Side-chain replacements in a nanobody against YafQ

The starting design was a 116-residue nanobody, modelled with all three CDR loops against helix and strand residues of YafQ, a bacterial mRNA interferase. All structures and effects on binding described here were computed, and none was measured.

Target sequence: MYTLRMQGKFKRDLKLCAKRGYDMSLMWYAAGMLYETGILPPMYLTHRLKGKFSGYYECHITPDWLLIWYISGNEIVFVSTGTHSDLLDR

Starting nanobody, numbered sequentially rather than by an antibody scheme: EVQLVESGGGLVQPGRSLTLSCAASGFTFIISRMGWYRQAPGKQRELVAAIQGFLTDYADSVKGRFTISRDNAKNSIYLQMNSLRPEDTALYYCAAKDPIRGVRYWGQGTQVTVSS

Predicted structure:
Amino acid sequence: MYTLRMQGKFKRDLKLCAKRGYDMSLMWYAAGMLYETGILPPMYLTHRLKGKFSGYYECHITPDWLLIWYISGNEIVFVSTGTHSDLLDR
Amino acid sequence: EVQLVESGGGLVQPGRSLTLSCAASGFTFIISRMGWYRQAPGKQRELVAAIQGFLTDYADSVKGRFTISRDNAKNSIYLQMNSLRPEDTALYYCAAKDPIRGVRYWGQGTQVTVSS
Repeated sequence: MYTLRMQGKFKRDLKLCAKRGYDMSLMWYAAGMLYETGILPPMYLTHRLKGKFSGYYECHITPDWLLIWYISGNEIVFVSTGTHSDLLDR
Repeated sequence: EVQLVESGGGLVQPGRSLTLSCAASGFTFIISRMGWYRQAPGKQRELVAAIQGFLTDYADSVKGRFTISRDNAKNSIYLQMNSLRPEDTALYYCAAKDPIRGVRYWGQGTQVTVSS
């Protein structure tokens, strides 16, 4: 099992998702799978980011809902979450 | 193997404060939805407060008076109850819902009695 850490941006992003009425159980299921095994089912379309974000992972909680994290040792660090539009502001 | 152990209940006068604690084990605490429910005699069990991650939710009747918090290092949640009223008298239950397994767990409850 991994330890979990949430960056400040992730916390703000998650508040926005909750305010928008997203099904938060979907996000916590994905977080739980990462916590327990470090692996998501294939339907999440997990892939590694390139370039200046090398070392980061991205998946689709839903088609329009992204989750971004990296792994440091035995720690999963959640960086950001939200729609493509939300993450383009970064 | 799942255990939720409540403590901190008691008899107090109106206007006073209590802090409830719930120690959890046997499931993935950090991702679970944790909460406090209460049930008064002859009434249905109702949500008081819940926390998942850092996101909190409160019943309207307790907003501004009660605060839920968590300590991930101790696998524990707390309920700070201020300005207690006789209508807060109930058996208070700790509850957990594991998002992976979809199962809800309950503690045995701790009694809070607010009376002169």

In CDR1, T28 lay against target Y35 and hydrogen-bonded to target E36, I30 touched target L4 and Y35, and I31 sat on target W28, A31 and G32. In CDR2, Q52 met target W28, F54 covered target M6, K11, L14 and K15, and L55 shared target L14 and K15. In CDR3, P99 rested on target W28, I100 lay over target G32 and E36, and R101 formed a salt bridge with that same glutamate. Each new design was made from the best one so far, called the parent.

With I31V in CDR1, predicted affinity was much higher, and this design became the parent. Valine kept the contacts with target W28, A31 and G32 while being one carbon smaller. The contacts alone did not explain the gain, but a shorter branched side chain may have fitted more comfortably against the helix.

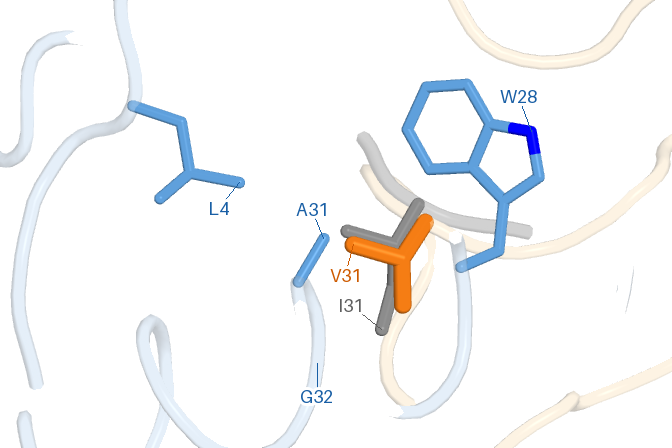
Binder I31V beside target L4, W28, A31 and G32, with the old side chain gray, the new one orange and the target residues blue. Only one of the repeated predictions is pictured each time, with dashes for its possible hydrogen bonds; only those that persist from model to model count as bonds in the text.

Pairing L55Y in CDR2 with I100Y in CDR3 made the nanobody far less likely to bind, by the model. The leucine had touched target L14 and K15, and the isoleucine target G32 and E36, but the variant could not be placed reliably. Either bulky ring might have crowded the interface.

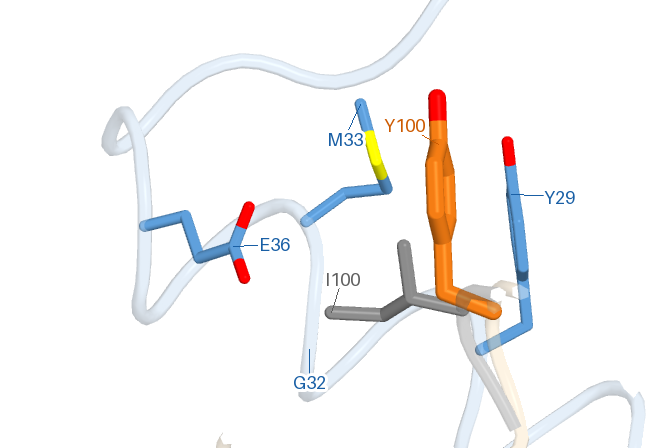
Binder I100Y, overlaid on the parent's pose, with target Y29, G32, M33 and E36.

A design combining T28H and F54Y underperformed the parent by a wide margin in silico. Histidine stayed on target Y35 but lost the hydrogen bond to E36, while tyrosine kept target M6 and K11 but left L14 and K15. Binder I100 also traded target E36 for Y29. Both replaced positions lost interactions, so neither could be blamed alone.

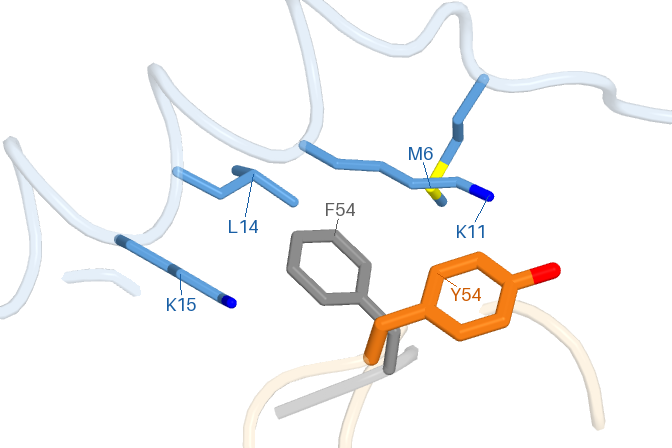
Binder F54Y with target M6, K11, L14 and K15.

I100M in CDR3 was computed to be favorable and was carried forward with I31V. Methionine kept target G32, gave up E36 and reached Y29 and M33, and binder P99 gained contact with target Y29 too. The flexible, unbranched chain probably suited these aromatic and nonpolar neighbours better than isoleucine had suited the glutamate.

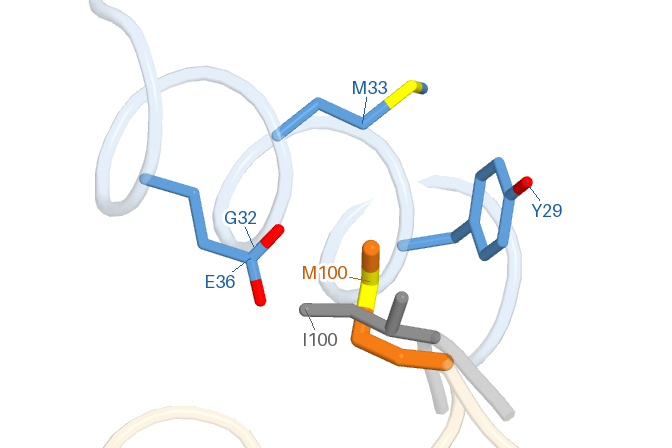
Binder I100M with target Y29, G32, M33 and E36.

Predicted affinity was lower after Q52D in CDR2. Glutamine had rested against target W28, whereas aspartate hydrogen-bonded to it. The new bond may not have repaid the lost packing and the cost of drawing a charged group out of water.

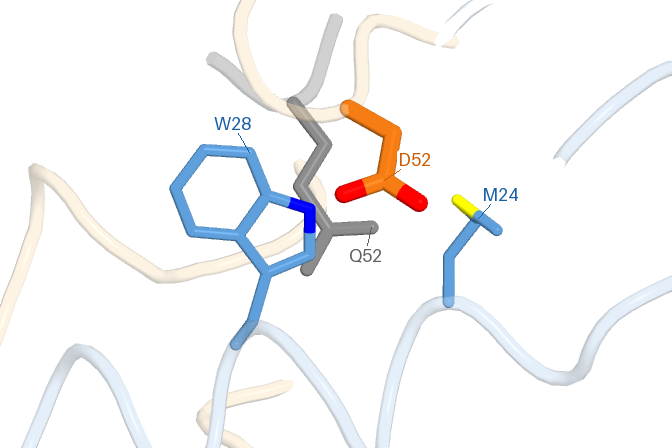
Binder Q52D near target M24 and W28.

The CDR1 replacement I30P was computed to be strongly unfavorable. Proline held on to target Y35 but no longer reached L4, and binder P99 came away from target Y29. Besides having less reach, proline restricts the backbone, which could have disturbed the loop.

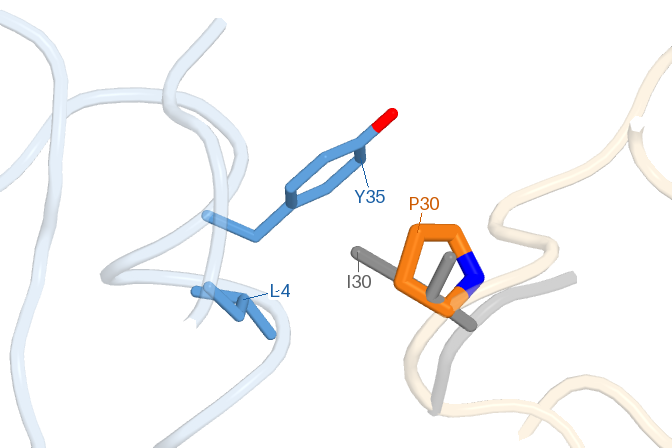
Binder I30P beside target L4 and Y35.

By the model, T28W left the nanobody much less likely to bind. Threonine had leaned on target Y35 in the parent, and with tryptophan no dependable arrangement of the complex emerged. The large indole plausibly needed more room than this position offered.

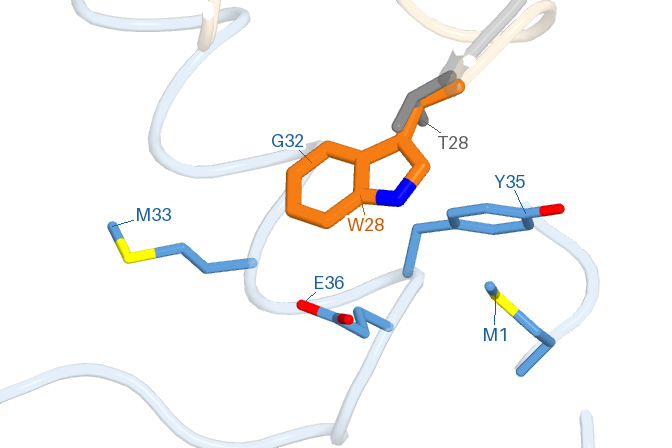
Binder T28W with target M1, G32, M33, Y35 and E36.

V31L gave a much lower predicted affinity. Leucine retained target W28 and A31 and added L4 and Y35, but it lost G32, while binder P99 lost target Y29. Touching more residues was therefore no guarantee of a better fit. A glycine leaves the helix backbone exposed, and compact valine seemed better shaped to sit close against it.

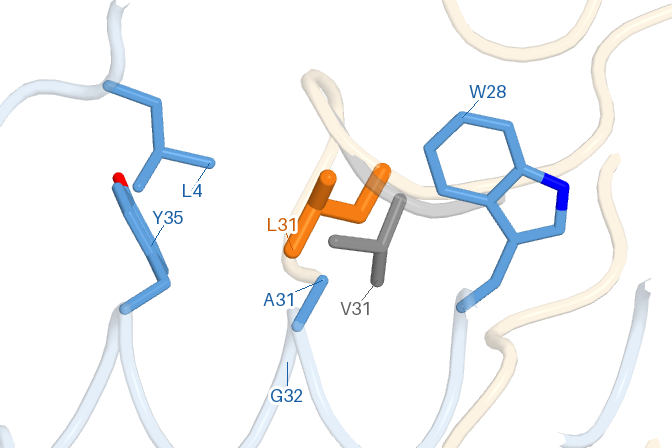
Binder V31L among target L4, W28, A31, G32 and Y35.

The F54K design fell far short of the parent in silico. Phenylalanine had spanned target M6, K11, L14 and K15, and the variant's placement was too uncertain to read contacts from. A likely reason was that lysine removed a broad nonpolar face and brought positive charge close to the target's own lysines.

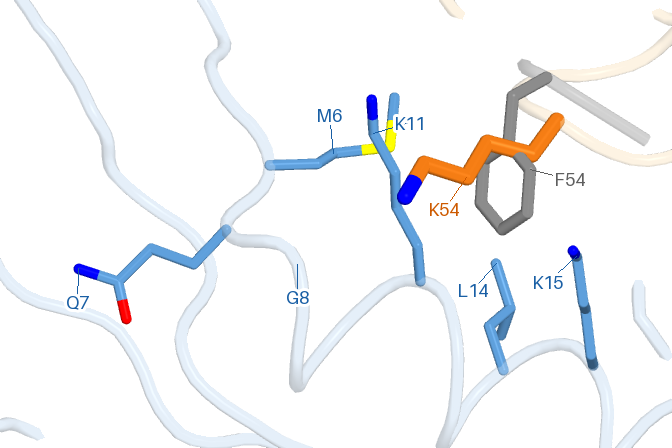
Binder F54K, overlaid on the parent's pose, with target M6, Q7, G8, K11, L14 and K15.

Next door in CDR2, G53D was computed to be highly unfavorable. Glycine had only grazed target W28. Aspartate pressed against target M6 and W28, and binder F54 lost its own contact with M6. This suggested that the added side chain put charge in a nonpolar spot and got in its neighbour's way.

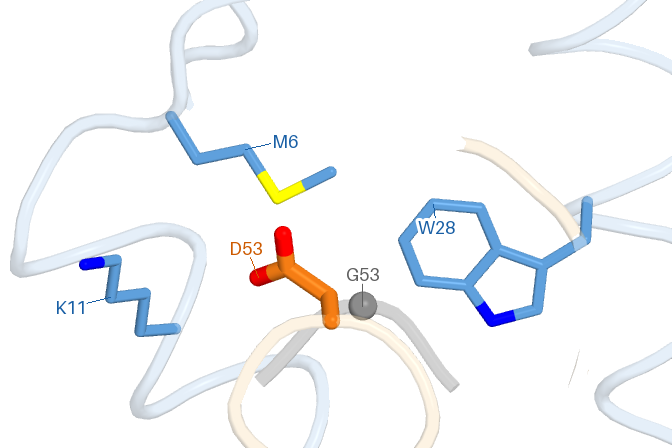
Binder G53D near target M6, K11 and W28.

With V31W, predicted affinity dropped sharply. Valine had nestled against target W28, A31 and G32, whereas the tryptophan design had no trustworthy binding geometry. Crowding was the natural inference, since isoleucine and leucine had also done worse than valine here.

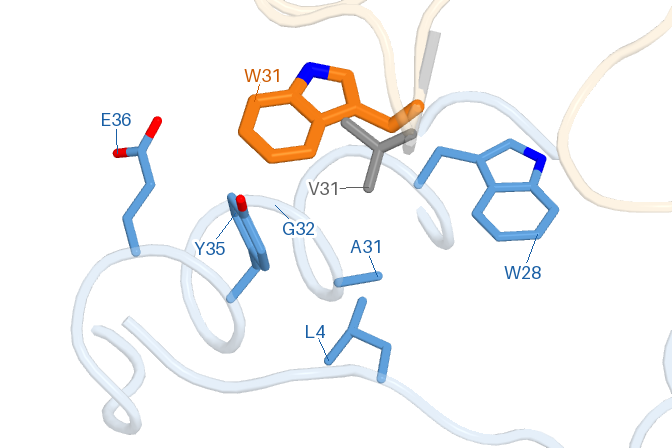
Binder V31W with target L4, W28, A31, G32, Y35 and E36.

I30F underperformed heavily in silico. The ring kept target L4 and reached M6, but gave up Y35. Proline had lost the opposite side of this site, so isoleucine's value may have lain in bridging target L4 and Y35.

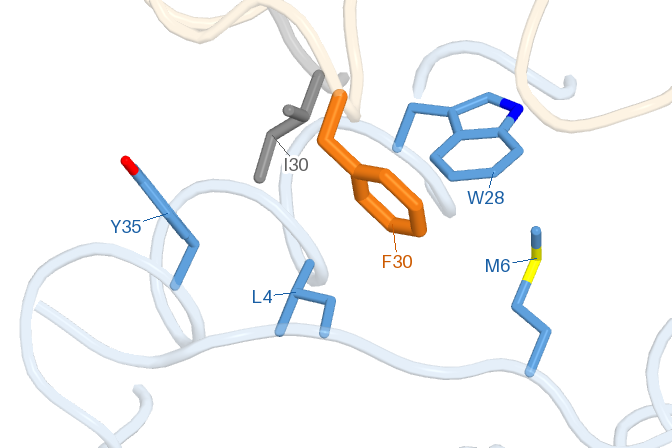
Binder I30F among target L4, M6, W28 and Y35.

Together, F54D and M100L made binding much less likely, by the model. Aspartate touched only target K11, abandoning M6, L14 and K15. Leucine kept methionine's partners and added target E36, while binder R101 regained a salt bridge to that glutamate and binder P99 lost target Y29. Loss of the aromatic ring was the likelier cause given F54K, although this design did not separate the replacements.

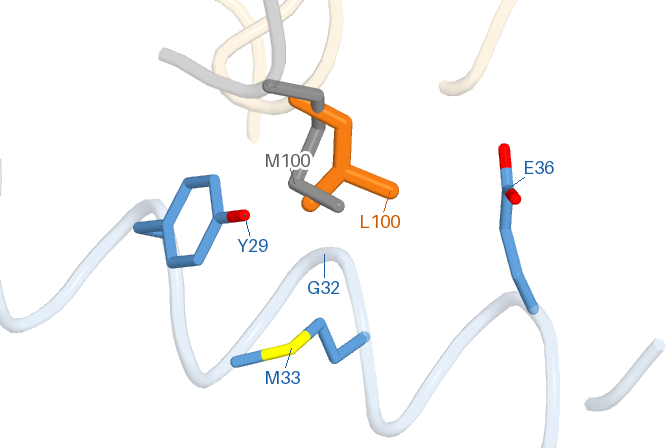
Binder M100L with target Y29, G32, M33 and E36.

L55M left predicted affinity essentially unchanged, and the parent was retained. Methionine stayed on target L14 but lost K15. One medium-sized nonpolar side chain apparently served about as well as the other.

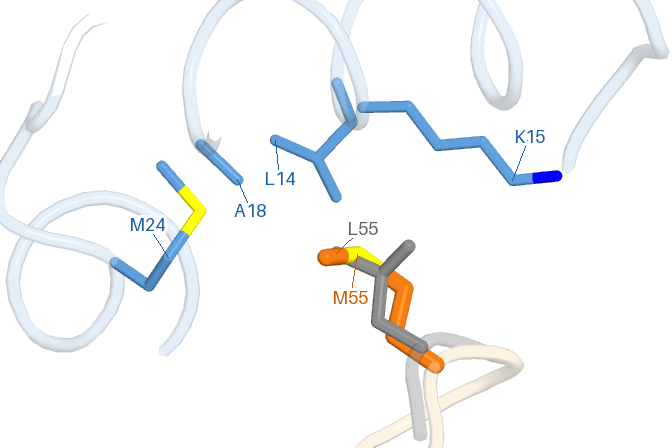
Binder L55M near target L14, K15, A18 and M24.

F54E was computed to be very unfavorable. Glutamate lay against target K11 and formed a salt bridge with it, but the contacts with target M6, L14 and K15 disappeared. Although the lysines made this patch look suited to an acid, it seemed to reward nonpolar coverage more, probably including the lysines' hydrocarbon stems.

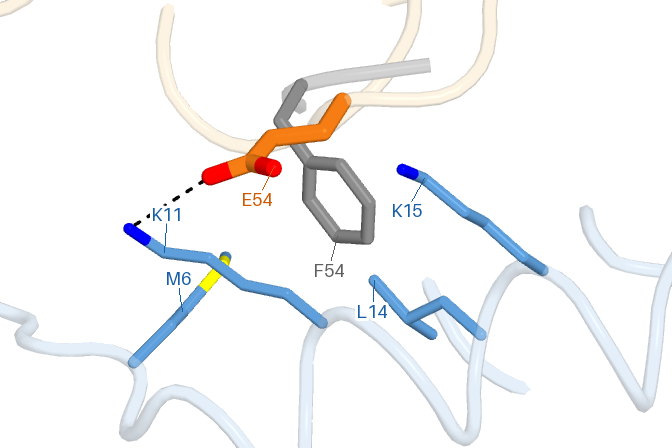
Binder F54E with target M6, K11, L14 and K15.

Combining L55M with P99A in CDR3 outperformed the parent in silico, and both replacements were kept. Methionine this time touched target L14 and K15, as leucine had, while alanine kept target W28 and let go of Y29. Because L55M alone had been neutral, the gain presumably came from P99A or from the pairing. The contacts offered no clear explanation, though removing proline may have let CDR3 relax.

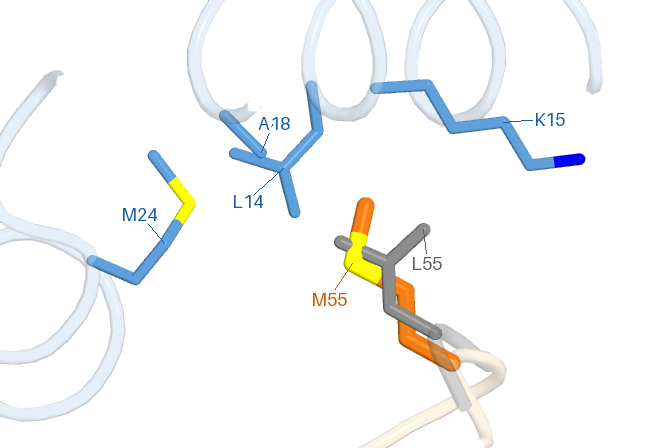
Binder L55M in the paired design, with target L14, K15, A18 and M24.

Predicted affinity was far lower with G53E. Where glycine had just brushed target W28, glutamate lay against target M6 and W28, and binder M55 lost target L14. As with aspartate, an acidic side chain here appeared to unsettle nearby CDR2 contacts, whether through its size or its charge.

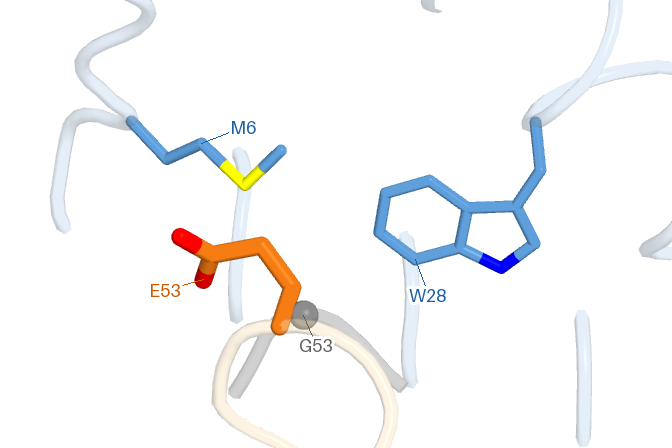
Binder G53E beside target M6 and W28.

The best design overall carried I31V, L55M, P99A and I100M. Its predicted affinity was much higher than that of the starting nanobody, and its interface was modelled with confidence.

Final sequence: EVQLVESGGGLVQPGRSLTLSCAASGFTFIVSRMGWYRQAPGKQRELVAAIQGFMTDYADSVKGRFTISRDNAKNSIYLQMNSLRPEDTALYYCAAKDAMRGVRYWGQGTQVTVSS

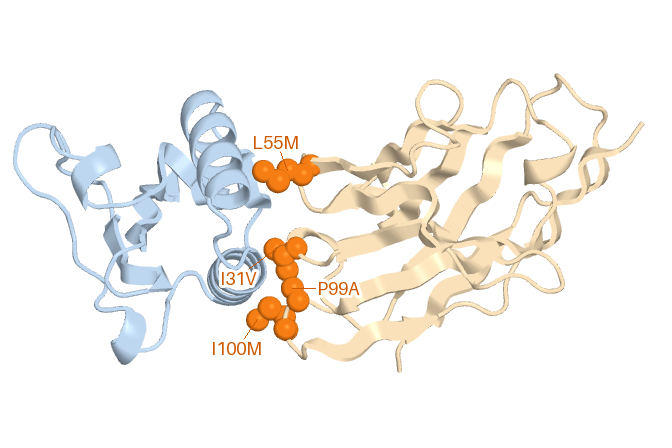
The whole final complex, with YafQ pale blue, the nanobody pale orange and the side chains from I31V, L55M, P99A and I100M as orange spheres.

Against this face of YafQ, the predictions favored closely fitted, mostly nonpolar side chains. In CDR1, that meant a small valine at 31 over target W28, A31 and G32, an isoleucine at 30 bridging target L4 and Y35, and a compact threonine at 28, which touched target Y35 and hydrogen-bonded to E36 in the final complex. In CDR2, they favored neutral glutamine at 52 against target W28, glycine at 53, and phenylalanine at 54 across target M6, K11, L14 and K15, with leucine or methionine at 55. In CDR3, they favored methionine at 100 reaching target Y29, G32 and M33, and alanine at 99 on target W28, at least alongside binder M55.

The predictions argued against charged side chains at binder positions 52 to 54, extra bulk at 28 or 31, and proline or phenylalanine at 30. They also disfavored giving up existing packing for a new hydrogen bond or salt bridge.